# Side-chain requirements of a minibinder against a LuxR-type protein

The target is an HTH LuxR-type domain-containing protein from Actinomycetes. Its site is a largely helical surface where hydrophobic side chains lie beside several arginines, and the starting binder, 75 residues long, meets it through helices 1 and 2. All structures and binding changes described here come from computational prediction, not measurement.

Target sequence: MSEQTRILDGAELLRAHLVAPDERTAAGLVAVLARAGVPVVPLDGAPEAPVVAAGRTVEEAVQACPEPVREGKYGLLVVADTVAPAAVRRAVRAGIRTMLPRAGVTPARLATALQSALYGDGWMPYSVLVRLLGTAPPAGGGQPPIGGLTARQSLVLRMIADGHGNAAIARDLSCSEHTVKNVIYDLMARLQVNNRAHAVAQGIRTGLI

Starting binder: MDELIEILEIALRYAGGLTLAEHKELIKLAKAKVAAVEGPTPAQMARAEELIERMIEQYNAQRRDILGDDDPEDF

In silico complex, binder last:
């Protein structure tokens, strides 16, 4: 007896408004919402219910919505055919917190995303997050060049050479002492040394600082 | 580097909805991206490392909730 209605006791049921670009898209989403136990209702009839806005892009889905939805008066789940990294960043800046690629729509995901939209949480799938990180500045796989330390390792080593303790380094870098200890362990391993004094000596000897 | 910080802020907000395996892999990717940055200011580096530390804390909390009394995982 595991049904969607079991989660909503009393007279309250999860319902949704739907904004879609065409009848075929609307019918498809209505069917998936029905399988999730979420009936589609007119916007005027249920002002507390969240909106599912469908479109080719996140921007198109939002622009198709009535003004009260665009102004944030409703919980909003965007379902877009294409969820490009730049569009995700623009949407997050604009306060849109829940989005799902059309290809990833299932009853379970839709219900999860819709509840997240209703209660103000954010939700998006792992594949979108990985693509976002893939558009970050160029990365060489996290390995420093031969004969070098990372920028962070070099900075920490210079601060050690200047006589700073871990607490002072953590404050200067606005991070925890745990983070500083991990950086120090990693740089000592890189330099093949066993303690801070040896690390400074090795860094000076090899020209790293 | 400011773009990477924005992306890390997004990742931190949304990582709690991932499986443990996805969450762990996202943290590994984020660490690799931060480690590869050339020429960040100390403030930029500190912010990025703070965000990664918060993602790790979030992952370890999620891991305890799902698996019970497992030891925290180091990254």
């Amino acid at each position: 007896m595991s049904e969607q209605t079991r989660i909503l006791d009393g007279a309250e049921l999860l319902r949704a408004h739907l904004v879609a670009p065409d009848e075929r898209t609307a019918a498809g989403l209505v069917a998936v919402l029905a399988r999730a136990g979420v009936p589609v209702v007119p916007l005027d009839g249920a002002p507390e219910a969240p909106v599912v806005a469908a479109g080719r892009t996140v921007e198109e889905a939002v622009q198709a919505c009535p003004e009260p939805v665009r102004e944030g008066k409703y919980g909003l789940l965007v379902v877009a055919d294409t969820v490009a990294p730049a569009a995700v960043r623009r949407a997050v800046r604009a306060g849109i917190r829940t989005m799902l690629p059309r290809a990833g729509v299932t009853p379970a995901r839709l219900a999860t995303a819709l509840q997240s939209a209703l209660y103000g949480d954010g939700w998006m799938p792992y594949s979108v997050l990985v693509r976002l990180l893939g558009t970050a500045p160029p990365a060489g796989g996290g390995q420093p060049p031969i004969g070098g330390l990372t920028a962070r390792q070099s900075l920490v080593l210079r601060m050690i050479a200047d006589g700073h303790g871990n607490a002072a380094i953590a404050r200067d870098l606005s991070c925890s002492e745990h983070t500083v200890k991990n950086v120090i362990y990693d740089l000592m391993a890189r330099l093949q040394v066993n303690n801070r004094a040896h690390a400074v000596a090795q860094g000076i000897r090899t020209g790293l600082i | 580097m400011d773009e990477l910080i924005e992306i890390l802020e997004i990742a931190l907000r949304y990582a709690g909805g991932l499986t443990l395996a996805e969450h762990k892999e996202l943290i590994k990717l984020a660490k690799a991206k931060v480690a590869a940055v050339e020429g960040p200011t100390p403030a930029q580096m500190a912010r990025a490392e703070e965000l990664i530390e918060r993602m790790i804390e979030q992952y370890n909390a999620q891991r305890r909730d799902i698996l019970g009394d497992d030891d925290p995982e180091d990254f």

Each step makes one substitution in the baseline, the best binder so far, which is retained unless a variant surpasses it.

## The surface from Arg97 to Leu133

Step 1 introduces R13K in helix 1, and the variant is predicted to bind as effectively as the baseline. The binder's Arg13 only grazes target Val92 and Arg97. The pose shifts with lysine, but a positive charge still sits near Arg97.

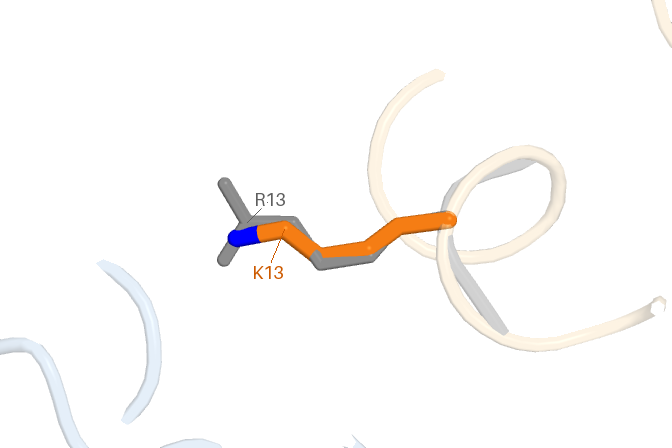
R13K, with the old side chain in gray and the new in orange; target residues, blue in the close-ups, are too distant to appear here. Each close-up shows one of several predicted models, with close polar atoms joined by dashes; the text goes by what most predictions agree on, which may be fewer bonds.

In step 2, R13Q is predicted to bind better than the baseline. Glutamine makes the same marginal contacts as arginine, but the pose shifts and binder Ile10 gains packing against target Leu132. Removing a positive charge near the target's Arg97, which lysine does not do, plausibly relieves repulsion. R13Q joins the baseline.

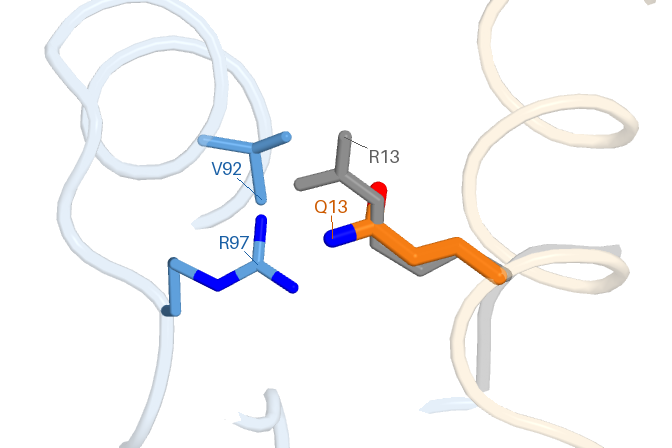
R13Q beside target Val92 and Arg97.

With A11L in step 3, modelled recognition of the target improves. The binder's Ala11 scarcely reaches target Leu129, whereas leucine packs against both Leu129 and Leu133, probably filling space on this hydrophobic surface.

Contacts also change elsewhere. In helix 2, binder Leu26 and Leu29 leave target Leu133, and Leu29 leaves Val130, while binder Lys33 gains packing on Leu133. In helix 3, binder Leu67 packs against target Ile184, and the backbone of binder Ile66 hydrogen-bonds to target Arg196. A11L is carried forward.

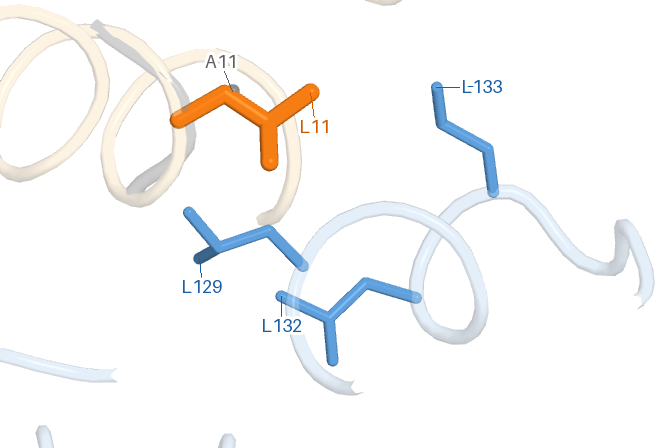
A11L with target Leu129, Leu132 and Leu133.

In step 4, K33Q spares predicted affinity. The binder's Lys33 packs against target Leu133 and hydrogen-bonds to its backbone; glutamine keeps only the packing. The pose shifts and binder Leu29 regains target Val130, so the hydrogen bond may be either minor or compensated.

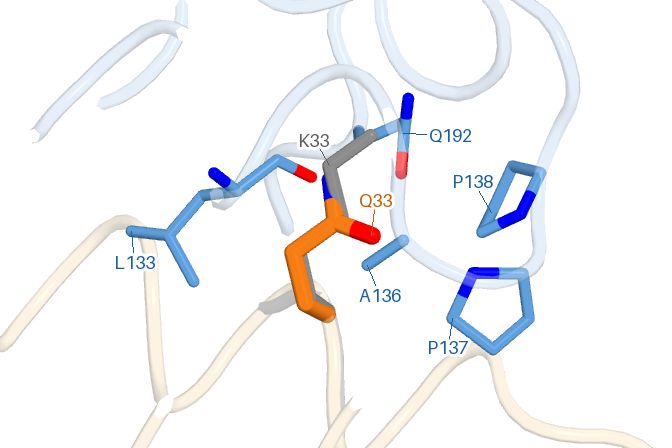
K33Q near target Leu133, Ala136, Pro137, Pro138 and Gln192.

## The edge at Arg89

For E3I in step 5, we expect binding on par with the baseline's. The binder's Glu3 packs against target Arg89 and forms a salt bridge with it, while isoleucine retains just the packing. Elsewhere, binder Leu29 gains target Val130, and binder Ile66 loses its hydrogen bond to target Arg196.

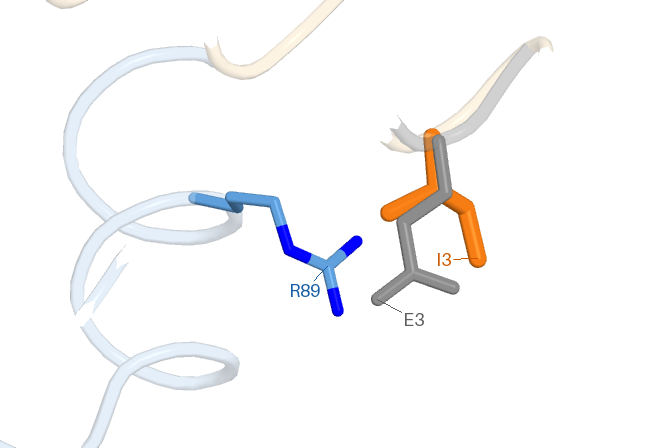
E3I beside target Arg89.

Step 6 reverses the charge with E3K, giving a variant predicted to bind equally well. Lysine still packs against target Arg89, although it brings a like charge close. Since acidic, hydrophobic and basic side chains all serve, the salt bridge from position 3 appears dispensable, perhaps because it is exposed to solvent near the binder's terminus.

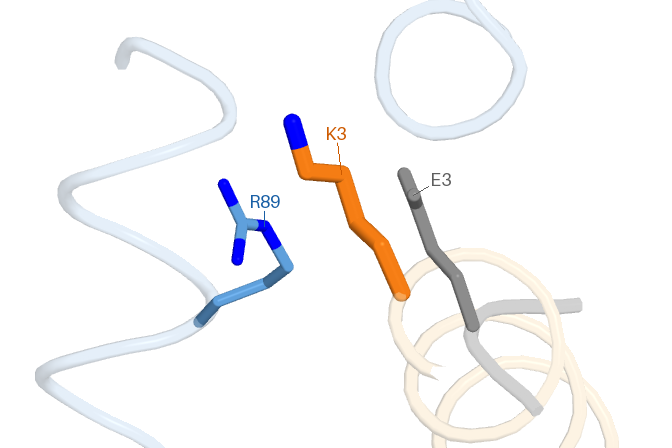
E3K beside target Arg89.

## Helix 3 and the end of helix 1

In step 7, L67F is expected to bind about as well as the baseline. The binder's Leu67 rests on target Ile184, and the larger phenylalanine reaches Tyr185 as well. Neighboring binder Ile66 loses its packing on target Asn194, which may offset the added contact.

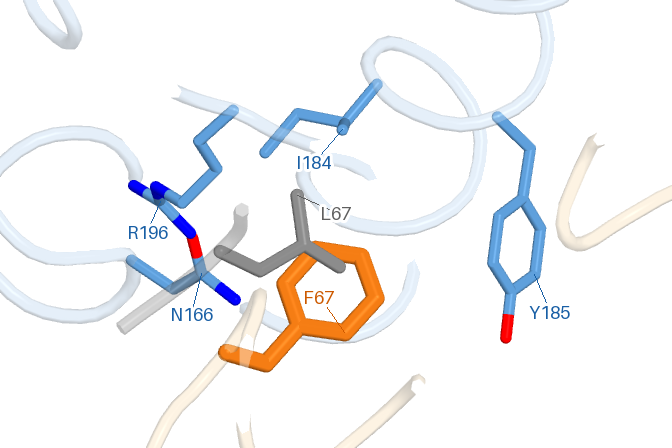
L67F among target Asn166, Ile184, Tyr185 and Arg196.

With G16E in step 8, predicted recognition remains intact. Neither glycine nor glutamate makes a steady target contact from this position in helix 1. The pose shifts, with binder Leu29 gaining target Val130 and binder Ile66 leaving target Met188, Asn194 and Asn195. This suggests that the Ile66 packing contributes little.

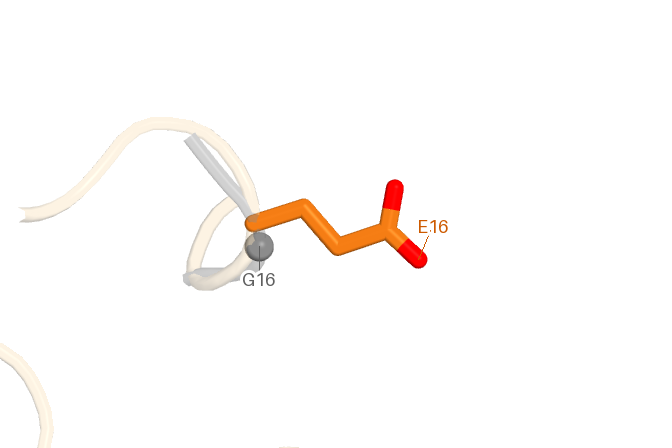
G16E, with no target residue near enough to draw.

In step 9, I66F leaves computed affinity essentially unchanged. Phenylalanine preserves the isoleucine's packing on target Met188, Asn194 and Asn195 and adds Ile184, but the backbone hydrogen bond to Arg196 disappears. As at binder position 67, an aromatic ring fits without evident benefit.

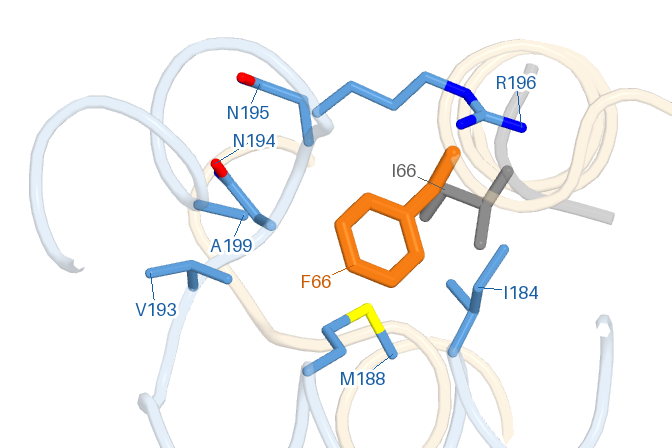
I66F among target Ile184, Met188, Val193, Asn194, Asn195, Arg196 and Ala199.

## The middle of helix 1

For I7V in step 10, expected binding matches the baseline's. Valine is a methylene group smaller than isoleucine, yet packs against the same target residues, Leu132 and Leu133. A shorter branched hydrophobic side chain seems sufficient here.

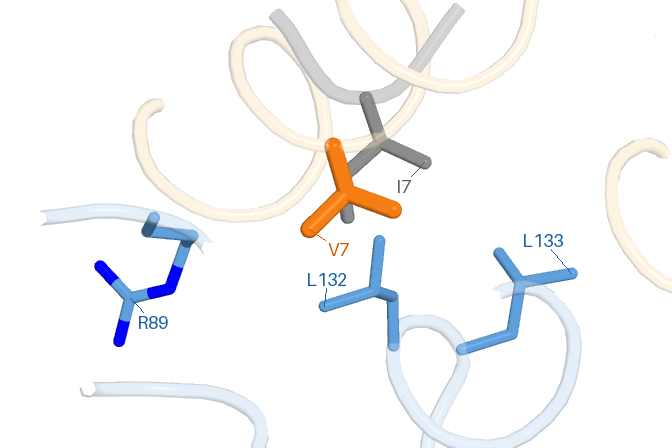
I7V with target Arg89, Leu132 and Leu133.

Step 11 introduces E6Q, and the variant is predicted to be a weaker binder. The binder's Glu6 forms salt bridges with target Arg89 and Arg93, whereas glutamine holds no steady contact. The pose shifts, separating binder Leu20 from target Tyr185 and binder Ile66 from target Met188 and Asn194. Because glutamine is nearly the same size as glutamate, the missing charge is the likely cause.

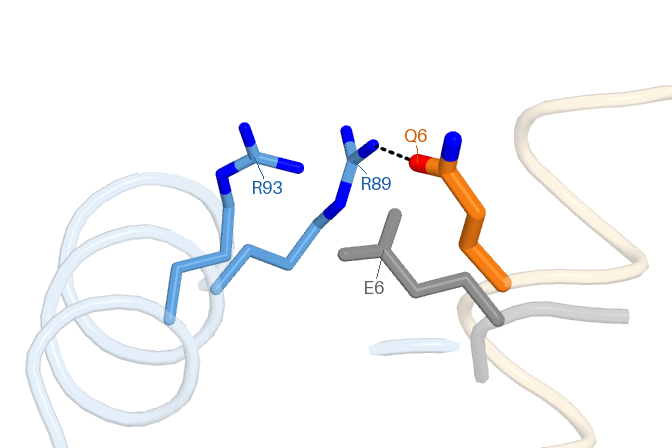
E6Q facing target Arg89 and Arg93.

In step 12, Q13S is predicted to bind much like the baseline. Serine loses the glutamine's slight contact with target Val92 and only brushes Arg97, supporting the idea that neutrality matters more than length at this position. The pose shifts and sheds the same Leu20 and Ile66 contacts as in step 11, so those losses are unlikely to explain the E6Q result.

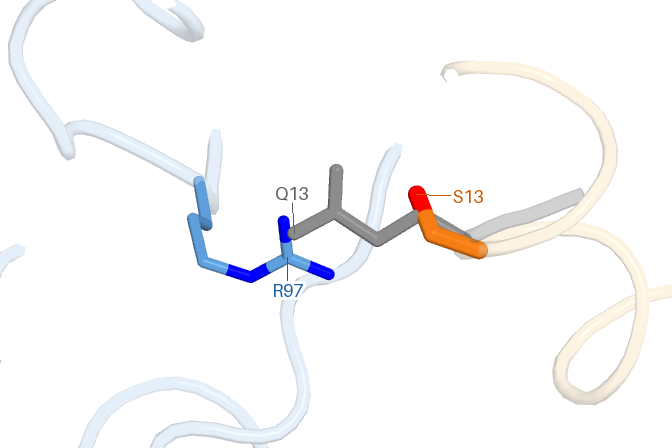
Q13S beside target Arg97.

With I10T in step 13, modelled recognition is far poorer. The binder's Ile10 packs against target Arg89, Val92 and Leu132, but threonine retains only Leu132. The pose shifts, with binder Leu29 gaining target Val130 and binder Ile66 leaving target Met188, Asn194 and Asn195. Threonine is branched like isoleucine, but it is probably too small and polar for this niche.

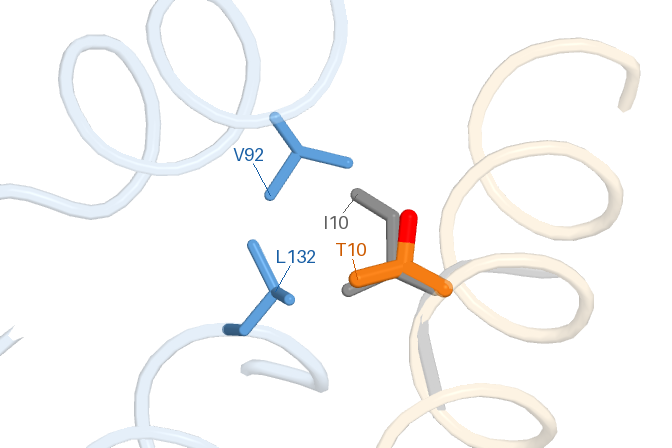
I10T with target Val92 and Leu132.

In step 14, I10A severely compromises predicted affinity. Alanine gives up the isoleucine's packing and barely reaches target Leu132. As the pose shifts, binder Glu3 loses its packing on target Arg89, Glu6 its salt bridge to Arg89, and Tyr14 its packing on target Arg97. Since a small nonpolar residue also fares poorly, position 10 appears to need hydrophobic bulk, which may hold its neighbors in place.

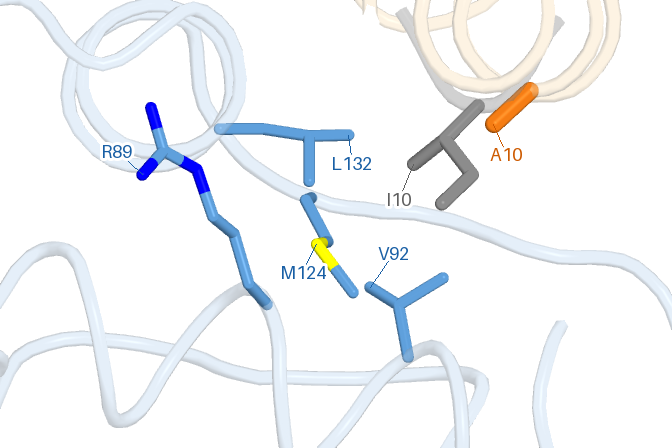
I10A among target Arg89, Val92, Met124 and Leu132.

## The binder's tail and the Leu129 surface

For D70E in step 15, we expect binding comparable to the baseline's. The binder's Asp70, in the C-terminal loop, forms a salt bridge with target Lys181, while the longer glutamate makes no steady contact. This peripheral ion pair seems to add little.

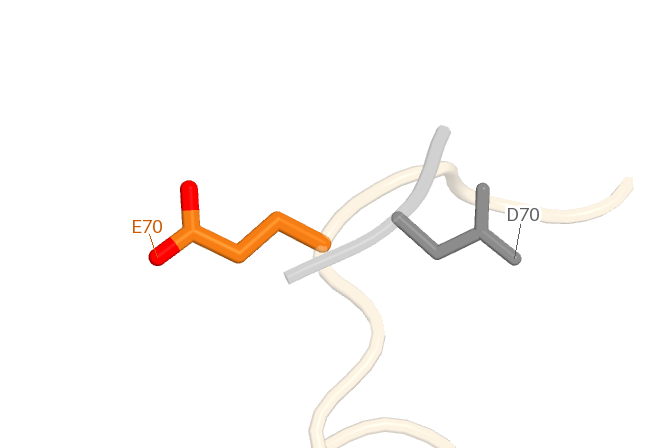
D70E, with no target residue within drawing range.

Step 16 introduces L11S, giving a variant predicted to bind more weakly. Serine barely contacts target Leu129, where leucine covers both Leu129 and Leu133. Binder Leu26 returns to target Leu133 and binder Leu29 to target Val130, but these gains apparently cannot compensate. Together with the original alanine, serine points to a need for a sizable hydrophobic side chain at position 11.

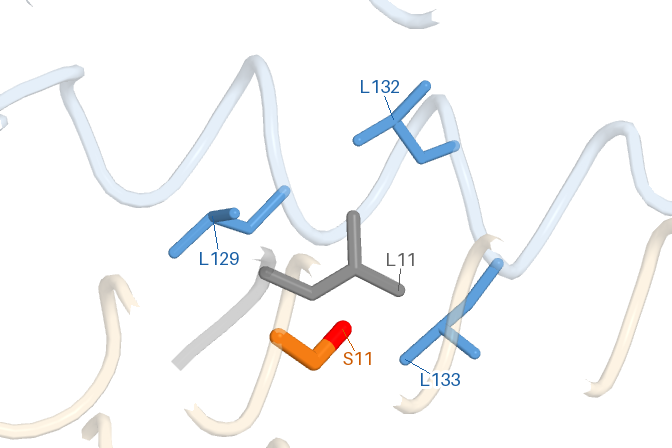
L11S with target Leu129, Leu132 and Leu133.

In step 17, E73H is expected to bind the same as the baseline. Neither glutamate nor histidine engages the target steadily from this position in the tail, which probably explains the tolerance.

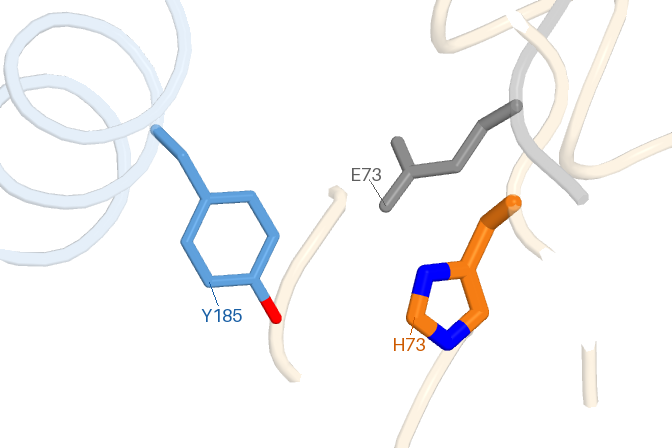
E73H near target Tyr185.

## What the target wants from a binder

The best design carries A11L and R13Q. It has a confidently modelled interface and is predicted to bind far better than the starting binder.

Final binder: MDELIEILEILLQYAGGLTLAEHKELIKLAKAKVAAVEGPTPAQMARAEELIERMIEQYNAQRRDILGDDDPEDF

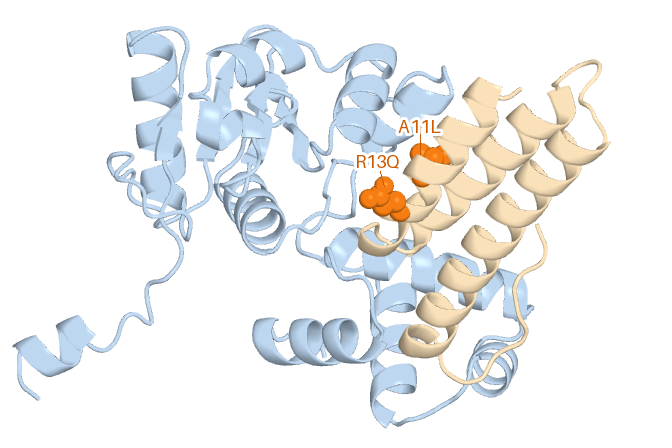
The final complex, with the target in pale blue, the binder in pale orange and side chains differing from the start as orange spheres.

The predictions favor an interface carried by helix 1, with bulky hydrophobic side chains at binder position 10, against target Arg89, Val92 and Leu132, and at position 11, against Leu129 and Leu133. Position 7 accepts isoleucine or valine. They also favor an acidic residue at position 6, paired with target Arg89 and Arg93, and a neutral one at position 13, beside target Arg97.

Binder Tyr14 hydrogen-bonds to the backbone of target Arg97 and packs against Arg97, Gly122, Trp123, Met124 and Leu129, while binder Leu18 and Leu26 cover target Tyr126 and Leu129. These residues are never substituted, so their importance is inferred from structure alone. Binder positions 3, 16, 33, 66, 67, 70 and 73 tolerate the substitutions tried without predicted gain.

The features to avoid, according to the predictions, are small side chains at positions 10 and 11, loss of the negative charge at position 6, and a positive charge at position 13.